Researcher: The target is a bacterial SRPBCC family protein: MTTFATSREFPAPVENVFAAFSEPARLARWWGPAGFTNTFKICEFKPGGRWSFAMHGPDGRSYPNESVFAEIAAPHRIVVQHVSEPQFRLTITLAPTAVGTVVNWSQEFASAETARAVEHIVVPANEQNLDRLMAEVLAASPSARRAD

The starting design is a 67-residue minibinder: MYEELKRMAEEAMEKNDAKAIIKVLLRIIEESEKENLSKKERRELQELFMEAGYFILFVLFGSAPPQ

Predicted structure:
Amino acid sequence: MTTFATSREFPAPVENVFAAFSEPARLARWWGPAGFTNTFKICEFKPGGRWSFAMHGPDGRSYPNESVFAEIAAPHRIVVQHVSEPQFRLTITLAPTAVGTVVNWSQEFASAETARAVEHIVVPANEQNLDRLMAEVLAASPSARRAD
Amino acid sequence: MYEELKRMAEEAMEKNDAKAIIKVLLRIIEESEKENLSKKERRELQELFMEAGYFILFVLFGSAPPQ
């Protein structure tokens, strides 16, 4: 098996979920597993665009990242190619549902051996990343600003 | 066996060597499947797996590609 797939239902319209990807300041806020933060150098959110940033861990270490937005078909589909080792291709699709949007997250590694090595680490990390996306989408909602 | 894997993991993490970390993770999985593994050995392998695995999250979300 080389692919890790999961889905999450969001109580928000497709356009609202898509905006969390298409706005670089928002993408920087939620990208990565729990406790990680980002500083973007380049975020060309378009087909073939470059995505270059530094990721900062909760332990104070920092690492650069280079990816490519291999496909973008607004507002339903985003494909990210991670070009460093280990290579993987992340496909995200957004489809309307009765209660909002279903986000499908499908991560395909170039090597089955690599996927086996990282499965127990990456699968929970992908769920954390979707938790952060949910929080970002909900925080941008007008109803989220009504606390008093 | 544990001490050898620990040394390999520490070296790979110091060098930010993703391929080496993946090899260590695969070796830990292989060793953890052996039937004659003691409780102590199993715990040590699991702890090392989690430590190296935490580092791989940086690599998956943070490493620069070669030019």

Where do they meet?

Modeller: Binder helices 2 and 3 lie against the target's helical stretch from E113 to V122. The end of helix 3 and the following loop reach target W31, P33, F36, M55, Y63 and H82 to P86. All structures and outcomes here are computed rather than measured, and real binding may differ. Each trial is compared with the reference, the best design so far.

Researcher: Trial 1 changes the binder's L to W at position 25, G to Q at 53 and P to E at 65. L25 rests on target A117 and I121, G53 grazes target I121, and P65 has no lasting contact. What happens?

Modeller: Predicted binding is reduced, and no reliable pose emerges. Larger side chains may crowd the target helix, though no single edit can be blamed.

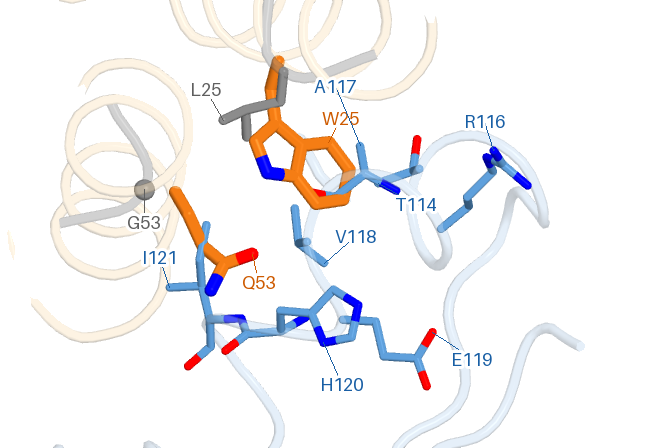
L to W at 25 and G to Q at 53, overlaid on the reference pose near target A117 and I121, with old side chains gray, new ones orange and target residues blue. Throughout, dashed lines are the polar contacts of just the one model drawn; only those that persist from model to model count as bonds in the text.

Researcher: Trial 2 takes I to E at position 56, S to N at 63 and P to A at 65. I56 touches target V118, S63 pairs backbones with target P64, and P65 is free.

Modeller: The set is computed to be unfavorable, leaving the placement uncertain. A charge against the nonpolar target V118 is a plausible cost.

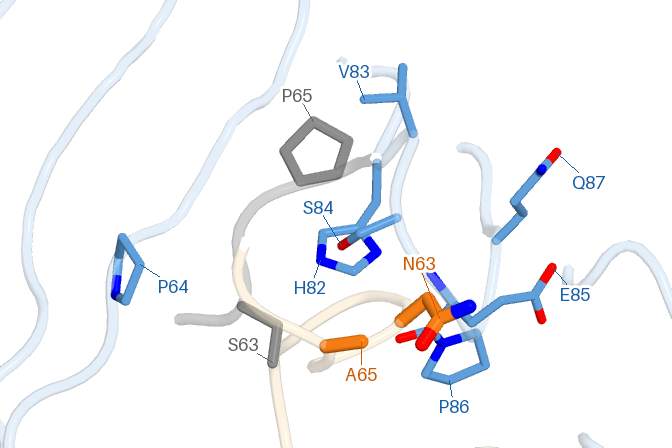
S to N at 63 and P to A at 65, overlaid on the reference pose near target P64 and H82 to Q87.

Researcher: What about trial 3: N to D at position 16, V to F at 59 and P to N at 66? Only V59 has a steady partner, target P86.

Modeller: Predicted binding is improved, so this becomes the reference. D16 packs against target Y63 and hydrogen-bonds to it, F59's backbone bonds to target H82, and N66 stays free. The added bonds may help, but the credit cannot be divided.

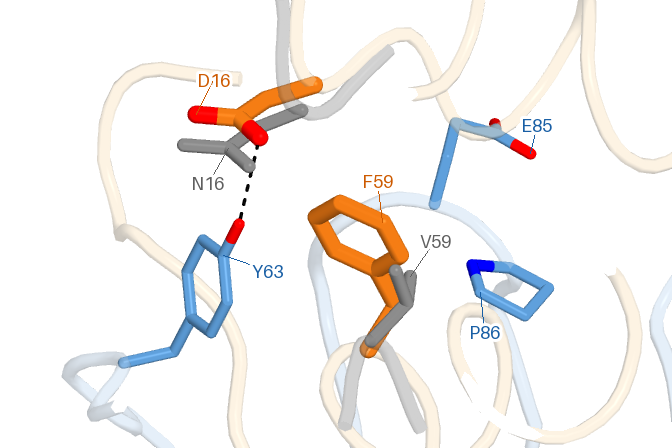
V to F at 59 and N to D at 16, with target Y63, E85 and P86.

Researcher: Trial 4 has I to K at position 29 and F to Q at 61. I29 touches target A117. Loop residue F61 nestles among target W31, G32, P33, M55 and A125, its backbone bonded to target N65.

Modeller: This is computed to be unfavorable. K29 bonds to the backbone of target R116, and Q61 to target W31, but Q61 packs only against target M55. The new bonds probably cannot repay the ring's lost packing.

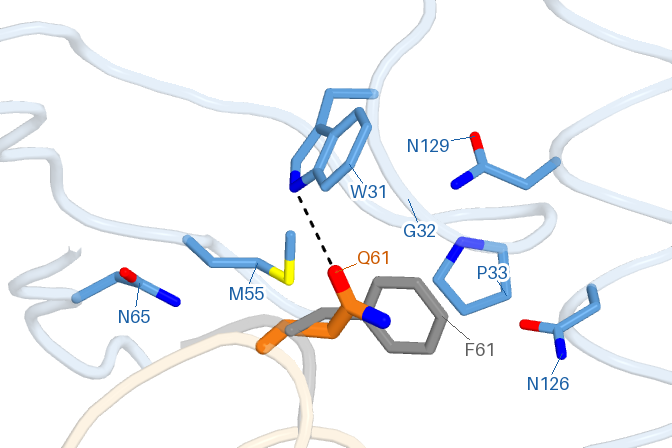
F to Q at 61, with target W31, G32, P33 and M55.

Researcher: In trial 5, F goes to A at positions 58 and 59, and A to P at 64. F58 covers target F36, G57, R61 and Y63. F59's backbone bonds to target H82, and A64 brushes target P64 and S84.

Modeller: Predicted binding is reduced. A58 retains only target F36 and Y63, the other new residues make glancing contact, and binder D16 loses target Y63. Removing the rings likely leaves the interface underfilled.

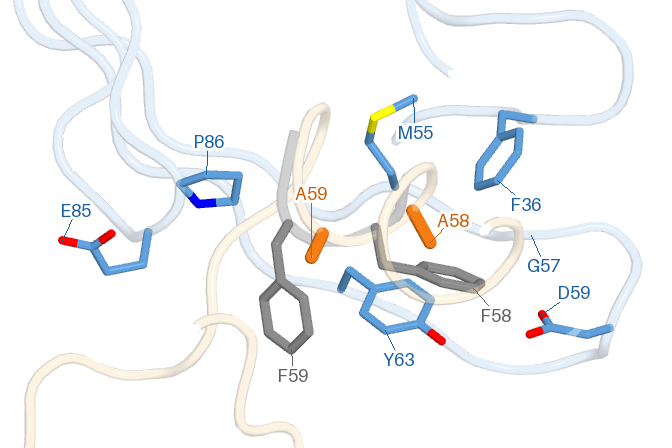
F to A at 58 and 59, with target F36, G57, Y63 and P86.

Researcher: Trial 6 makes L to F at position 25 and F to S at 55. L25 meets target A117, and F55 meets target R61.

Modeller: Predicted binding is sharply reduced, with no dependable pose. Position 25 may lack room for a ring, as trial 1 also suggests, but losing F55's packing could matter too.

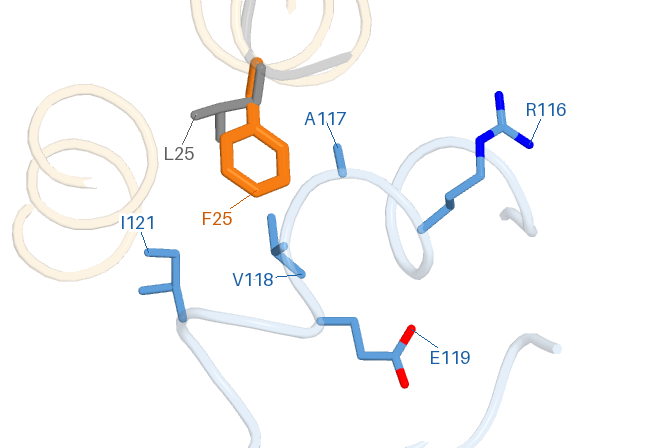
L to F at 25, overlaid on the reference pose near target A117 and I121.

Researcher: And trial 7, with L to I at position 26 and F to N at 59? L26 lies across target E113, R116 and A117, while F59 has its backbone bond to target H82.

Modeller: The pair is computed to be strongly unfavorable, and the binder has no clear placement. Isoleucine branches nearer the backbone and asparagine removes nonpolar bulk, so either might disturb the helices' fit.

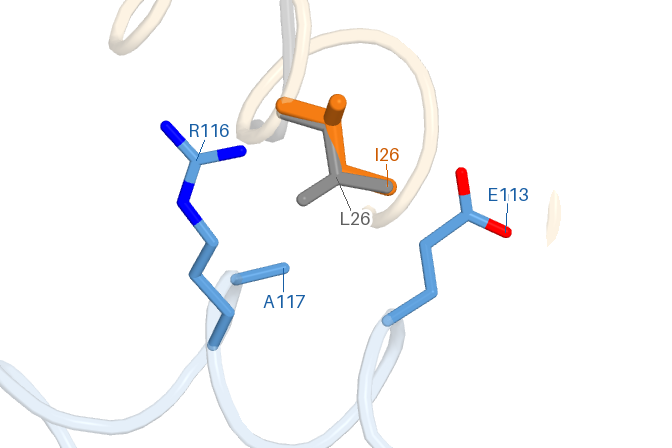
L to I at 26, with target E113, R116 and A117.

Researcher: Trial 8 brings K to R at position 19 and F to Y at 58. K19 leans on target E85, and F58 on target F36, G57, R61 and Y63.

Modeller: Predicted binding is improved, and both edits enter the reference. R19 forms a salt bridge with target E85, plausibly helped by arginine's broad charged tip. Y58 keeps the ring's packing and bonds to target D59, although binder Y54 loses its own bond there.

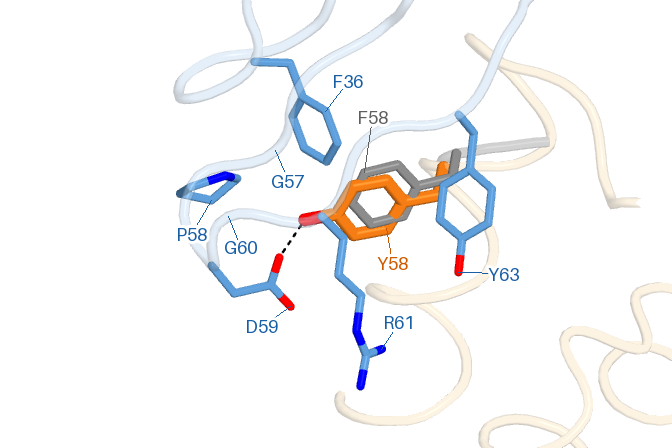
F to Y at 58, with target F36, D59, R61 and Y63.

Researcher: Trial 9 changes A to L at position 18, Y to L at 54 and G to T at 62. A18 skims target E85, Y54 touches target F36 and P58, and G62's backbone bonds to target H82.

Modeller: The combination is computed to be unfavorable. Yet L18 packs against target E85 and P86, L54 adds target D59, and T62 adds target N65. Binder S63 loses its bond to target S84, perhaps from loop strain, but the contacts give no clear explanation.

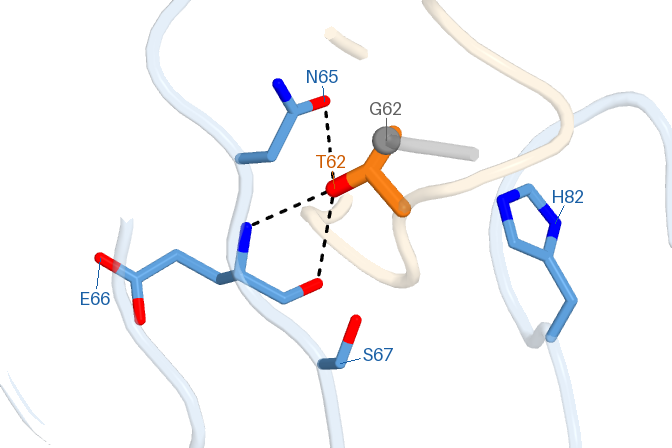
G to T at 62, with the old binder overlaid on the new pose, near target N65 and H82.

Researcher: Trial 10 pairs F to Y at position 61 with S to G at 63. F61 sits against target W31, G32, P33 and M55. S63 bonds to target P64 and S84.

Modeller: Predicted binding is reduced. Y61 reaches target N126 and N129 but leaves target M55, and G63 keeps only the backbone pairing with target P64. The added hydroxyl may displace the ring, while glycine may loosen the loop.

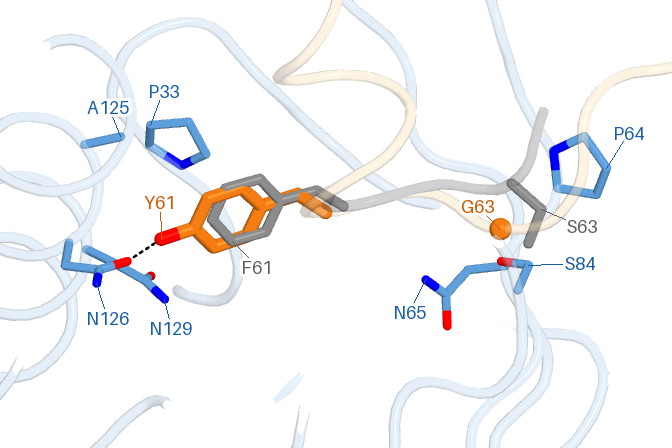
F to Y at 61 and S to G at 63, with target P33, P64, S84 and N126.

Researcher: How about trial 11, F to L at position 49 and G to N at 62? F49 contacts target I121, and G62's backbone holds target H82.

Modeller: These are computed to be unfavorable. L49 shifts to target H120. N62 gains target Y63, P64 and S84, but binder S63 again loses its bond to target S84. As in trial 9, a side chain at 62 may rearrange a loop suited to glycine.

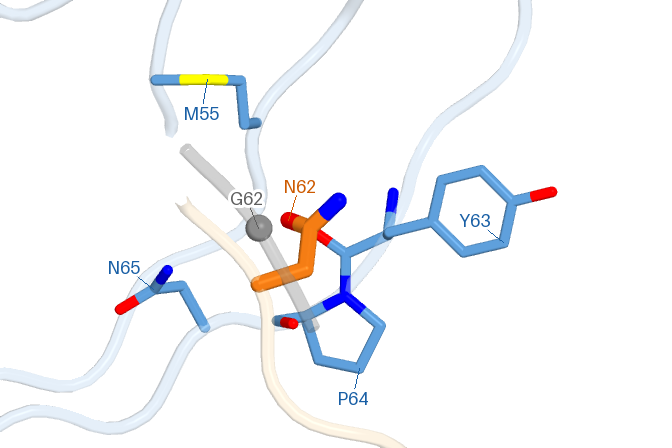
G to N at 62, with target Y63, P64 and N65.

Researcher: Trial 12 is M to A at position 50 and Y to F at 58. M50 touches target I121. Y58 packs around target F36 and Y63 and bonds to target D59.

Modeller: Predicted binding is improved, giving a new reference. A50 has no steady contact, but binder L25 now meets target I121. F58 keeps most of the packing, and binder Y54 recovers its bond to target D59. The hydroxyl at 58 therefore looks dispensable, and trial 8's gain may owe more to R19.

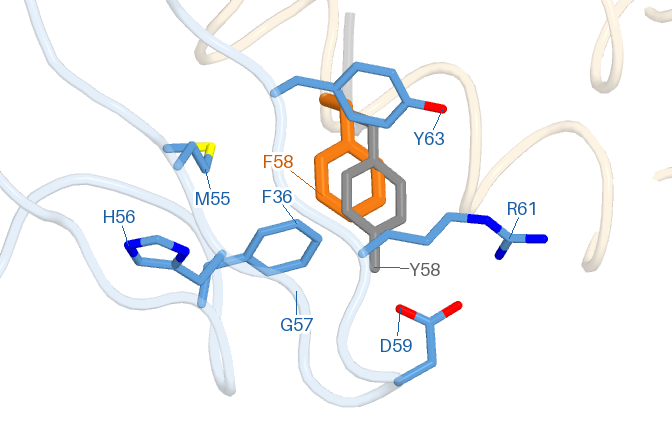
Y to F at 58, with target F36, D59, R61 and Y63.

Researcher: Trial 13 takes F to H at position 61 and S to Y at 63. F61 spans target W31, G32, P33, M55, A125 and N129. S63 bonds to target N65, E66, H82 and S84.

Modeller: There is a large reduction in predicted binding. H61 touches only target W31, P33 and M55. Binder Y63 packs against target Y63 and P64 but keeps only a backbone bond to target S84, and binder R19's salt bridge disappears. A more polar ring and a bulky replacement for serine probably unseat the loop.

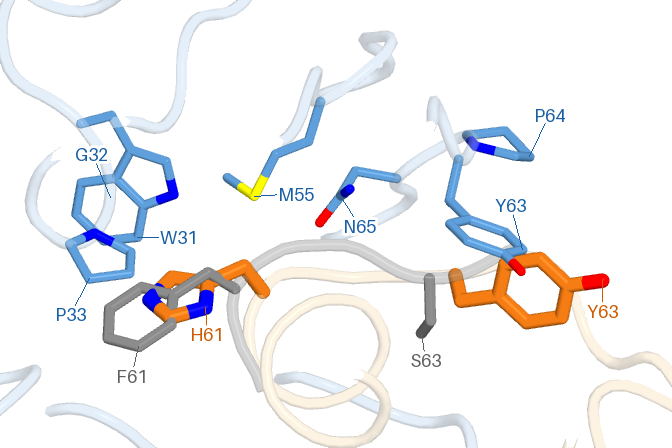
F to H at 61 and S to Y at 63, with target W31, P33, M55 and Y63.

Researcher: Trial 14 has L to R at position 26 and L to Y at 57. L26 contacts target E113, R116 and A117. L57 fits between target P33, F36 and I121.

Modeller: Together they are computed to be very unfavorable, without a trustworthy pose. Arginine could repel target R116, and tyrosine may overfill its nonpolar niche.

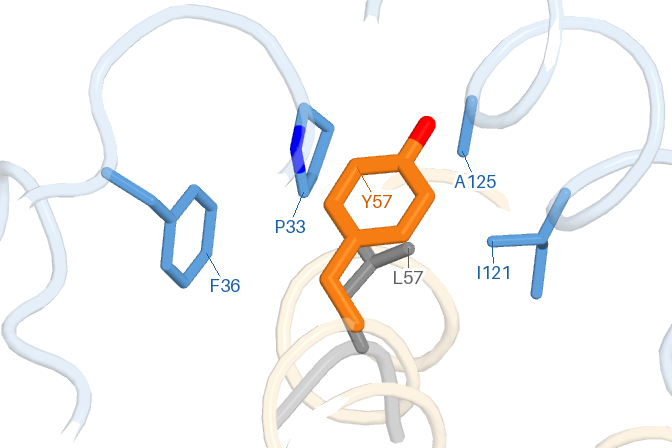
L to Y at 57, with target P33, F36 and I121.

Researcher: Trial 15 changes Y to R at position 54, F to R at 58 and A to D at 64. Both rings rest on target F36, Y54 also bonds to target D59, and A64 only brushes the target.

Modeller: Predicted binding is reduced, and the pose moves. R54 has no steady partner, R58 makes just a backbone bond to target N65, and D64 hardly engages. Flexible, charged side chains seem poor substitutes for rings here.

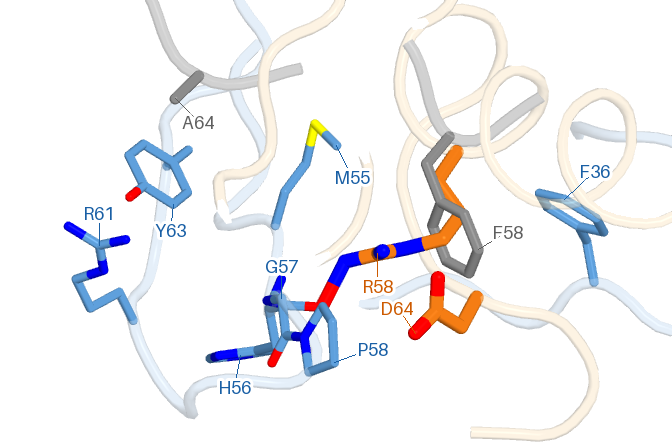
F to R at 58 and A to D at 64, with target F36, H56 and Y63.

Researcher: In trial 16, L becomes R at position 57 and E at 60. L57 touches target P33, F36 and I121, and L60 touches target P86, F109, V118 and V122.

Modeller: Predicted binding is greatly reduced, and no convincing pose remains. Both sites are hydrophobic, so burying charges there is probably costly.

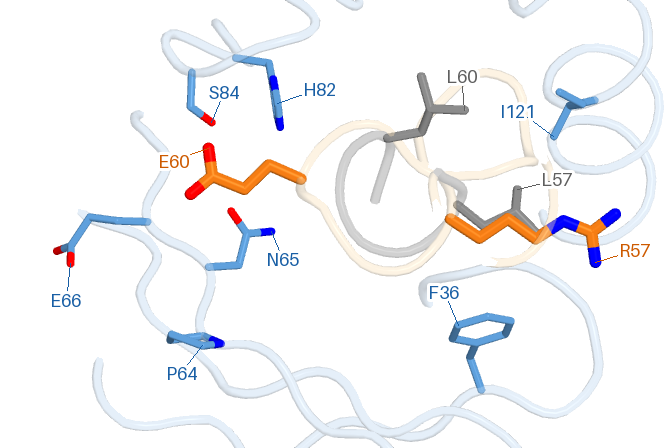
L to E at 60 and L to R at 57, overlaid on the reference pose near target F36, H82 and I121.

Researcher: Trial 17 makes I to V at position 29, L to I at 57 and A to Q at 64. I29 meets target R116 and A117, L57 meets target P33, F36 and I121, and A64 grazes target P64, N65 and S84.

Modeller: The set is computed to be favorable and becomes the reference. V29 retains target R116, and I57 keeps leucine's partners. Q64 packs against target Y63 and bonds to target N65. Its longer polar reach may explain the gain, though it is not tested alone.

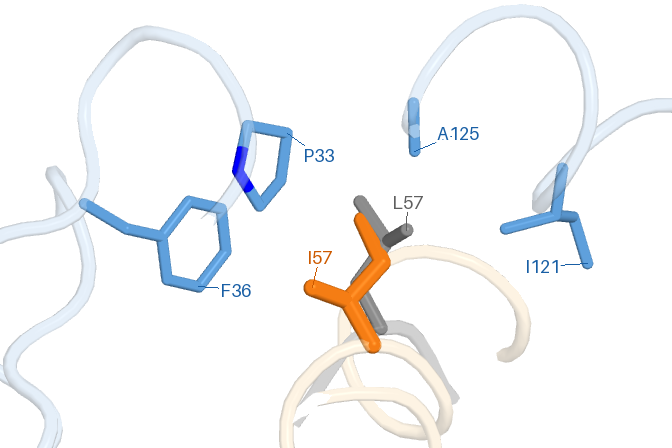
L to I at 57, with target P33, F36 and I121.

Researcher: What of trial 18, F to Y at position 59 and L to A at 60? F59's backbone bonds to target H82, and L60 sits against target P86, F109 and V122.

Modeller: Predicted binding is reduced. Y59 keeps the bond and adds target Y63, but A60 scarcely reaches its neighbors, and binder Q64 loses its bond to target N65. Alanine likely leaves a hydrophobic hollow empty.

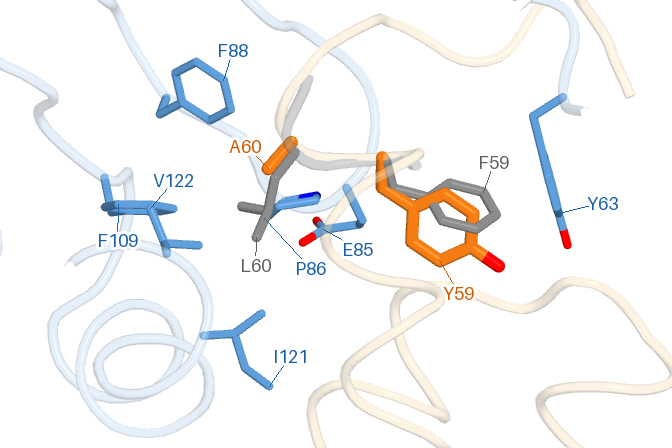
L to A at 60 and F to Y at 59, with target Y63, P86, F109 and V122.

Researcher: Trial 19 combines E to L at position 30, E to D at 33 and F to Q at 61. E30 skims target R116, E33 forms a salt bridge with it, and F61 fills the pocket by target W31.

Modeller: This is computed to be strongly unfavorable. L30 still skims target R116 and D33 preserves the bridge. Q61, however, touches only target P33 and M55, and binder Q64 loses its contacts. The missing ring is the likeliest cause, echoing trial 4.

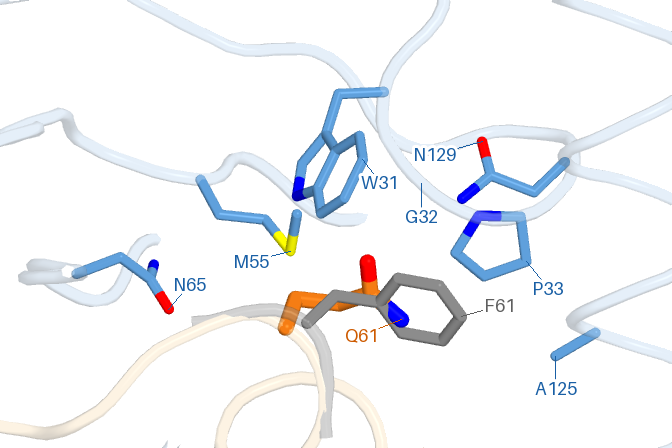
F to Q at 61, with target W31, P33, M55 and A125.

Researcher: Which design is best overall?

Modeller: The one from trial 17. Its predicted binding is greatly improved over the start, with a confidently modelled interface. It carries D16, R19, V29, A50, I57, F59, Q64 and N66: MYEELKRMAEEAMEKDDARAIIKVLLRIVEESEKENLSKKERRELQELFAEAGYFIIFFLFGSQPNQ

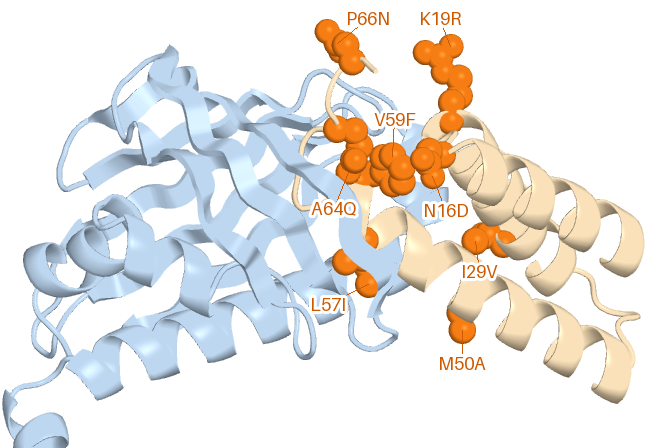
The final complex, with the target pale blue, the binder pale orange and side chains that differ from the start as orange spheres.

Researcher: So what does this target want from a binder?

Modeller: The predictions favor a hydrophobic center, though every trial groups edits, so single-position preferences are inferred. They favor phenylalanine at binder position 61 against target W31, P33 and M55, and rings at 54 and 58 over target F36. Aliphatic side chains suit the rest: isoleucine or leucine at 57, leucine at 60 by target F109 and V122, and leucines at 25 and 26 along the target helix.

Around that center, the favored design pairs binder D16 with target Y63, R19 with target E85, E33 with target R116, and Q64 with target N65. Small binder residues G62 and S63 appear to preserve the loop's hydrogen bonds. The predictions argue against charges at 56 to 58 or 60, rings at 25, shrinking 58 or 60, and making 61 more polar, even when that buys a new hydrogen bond.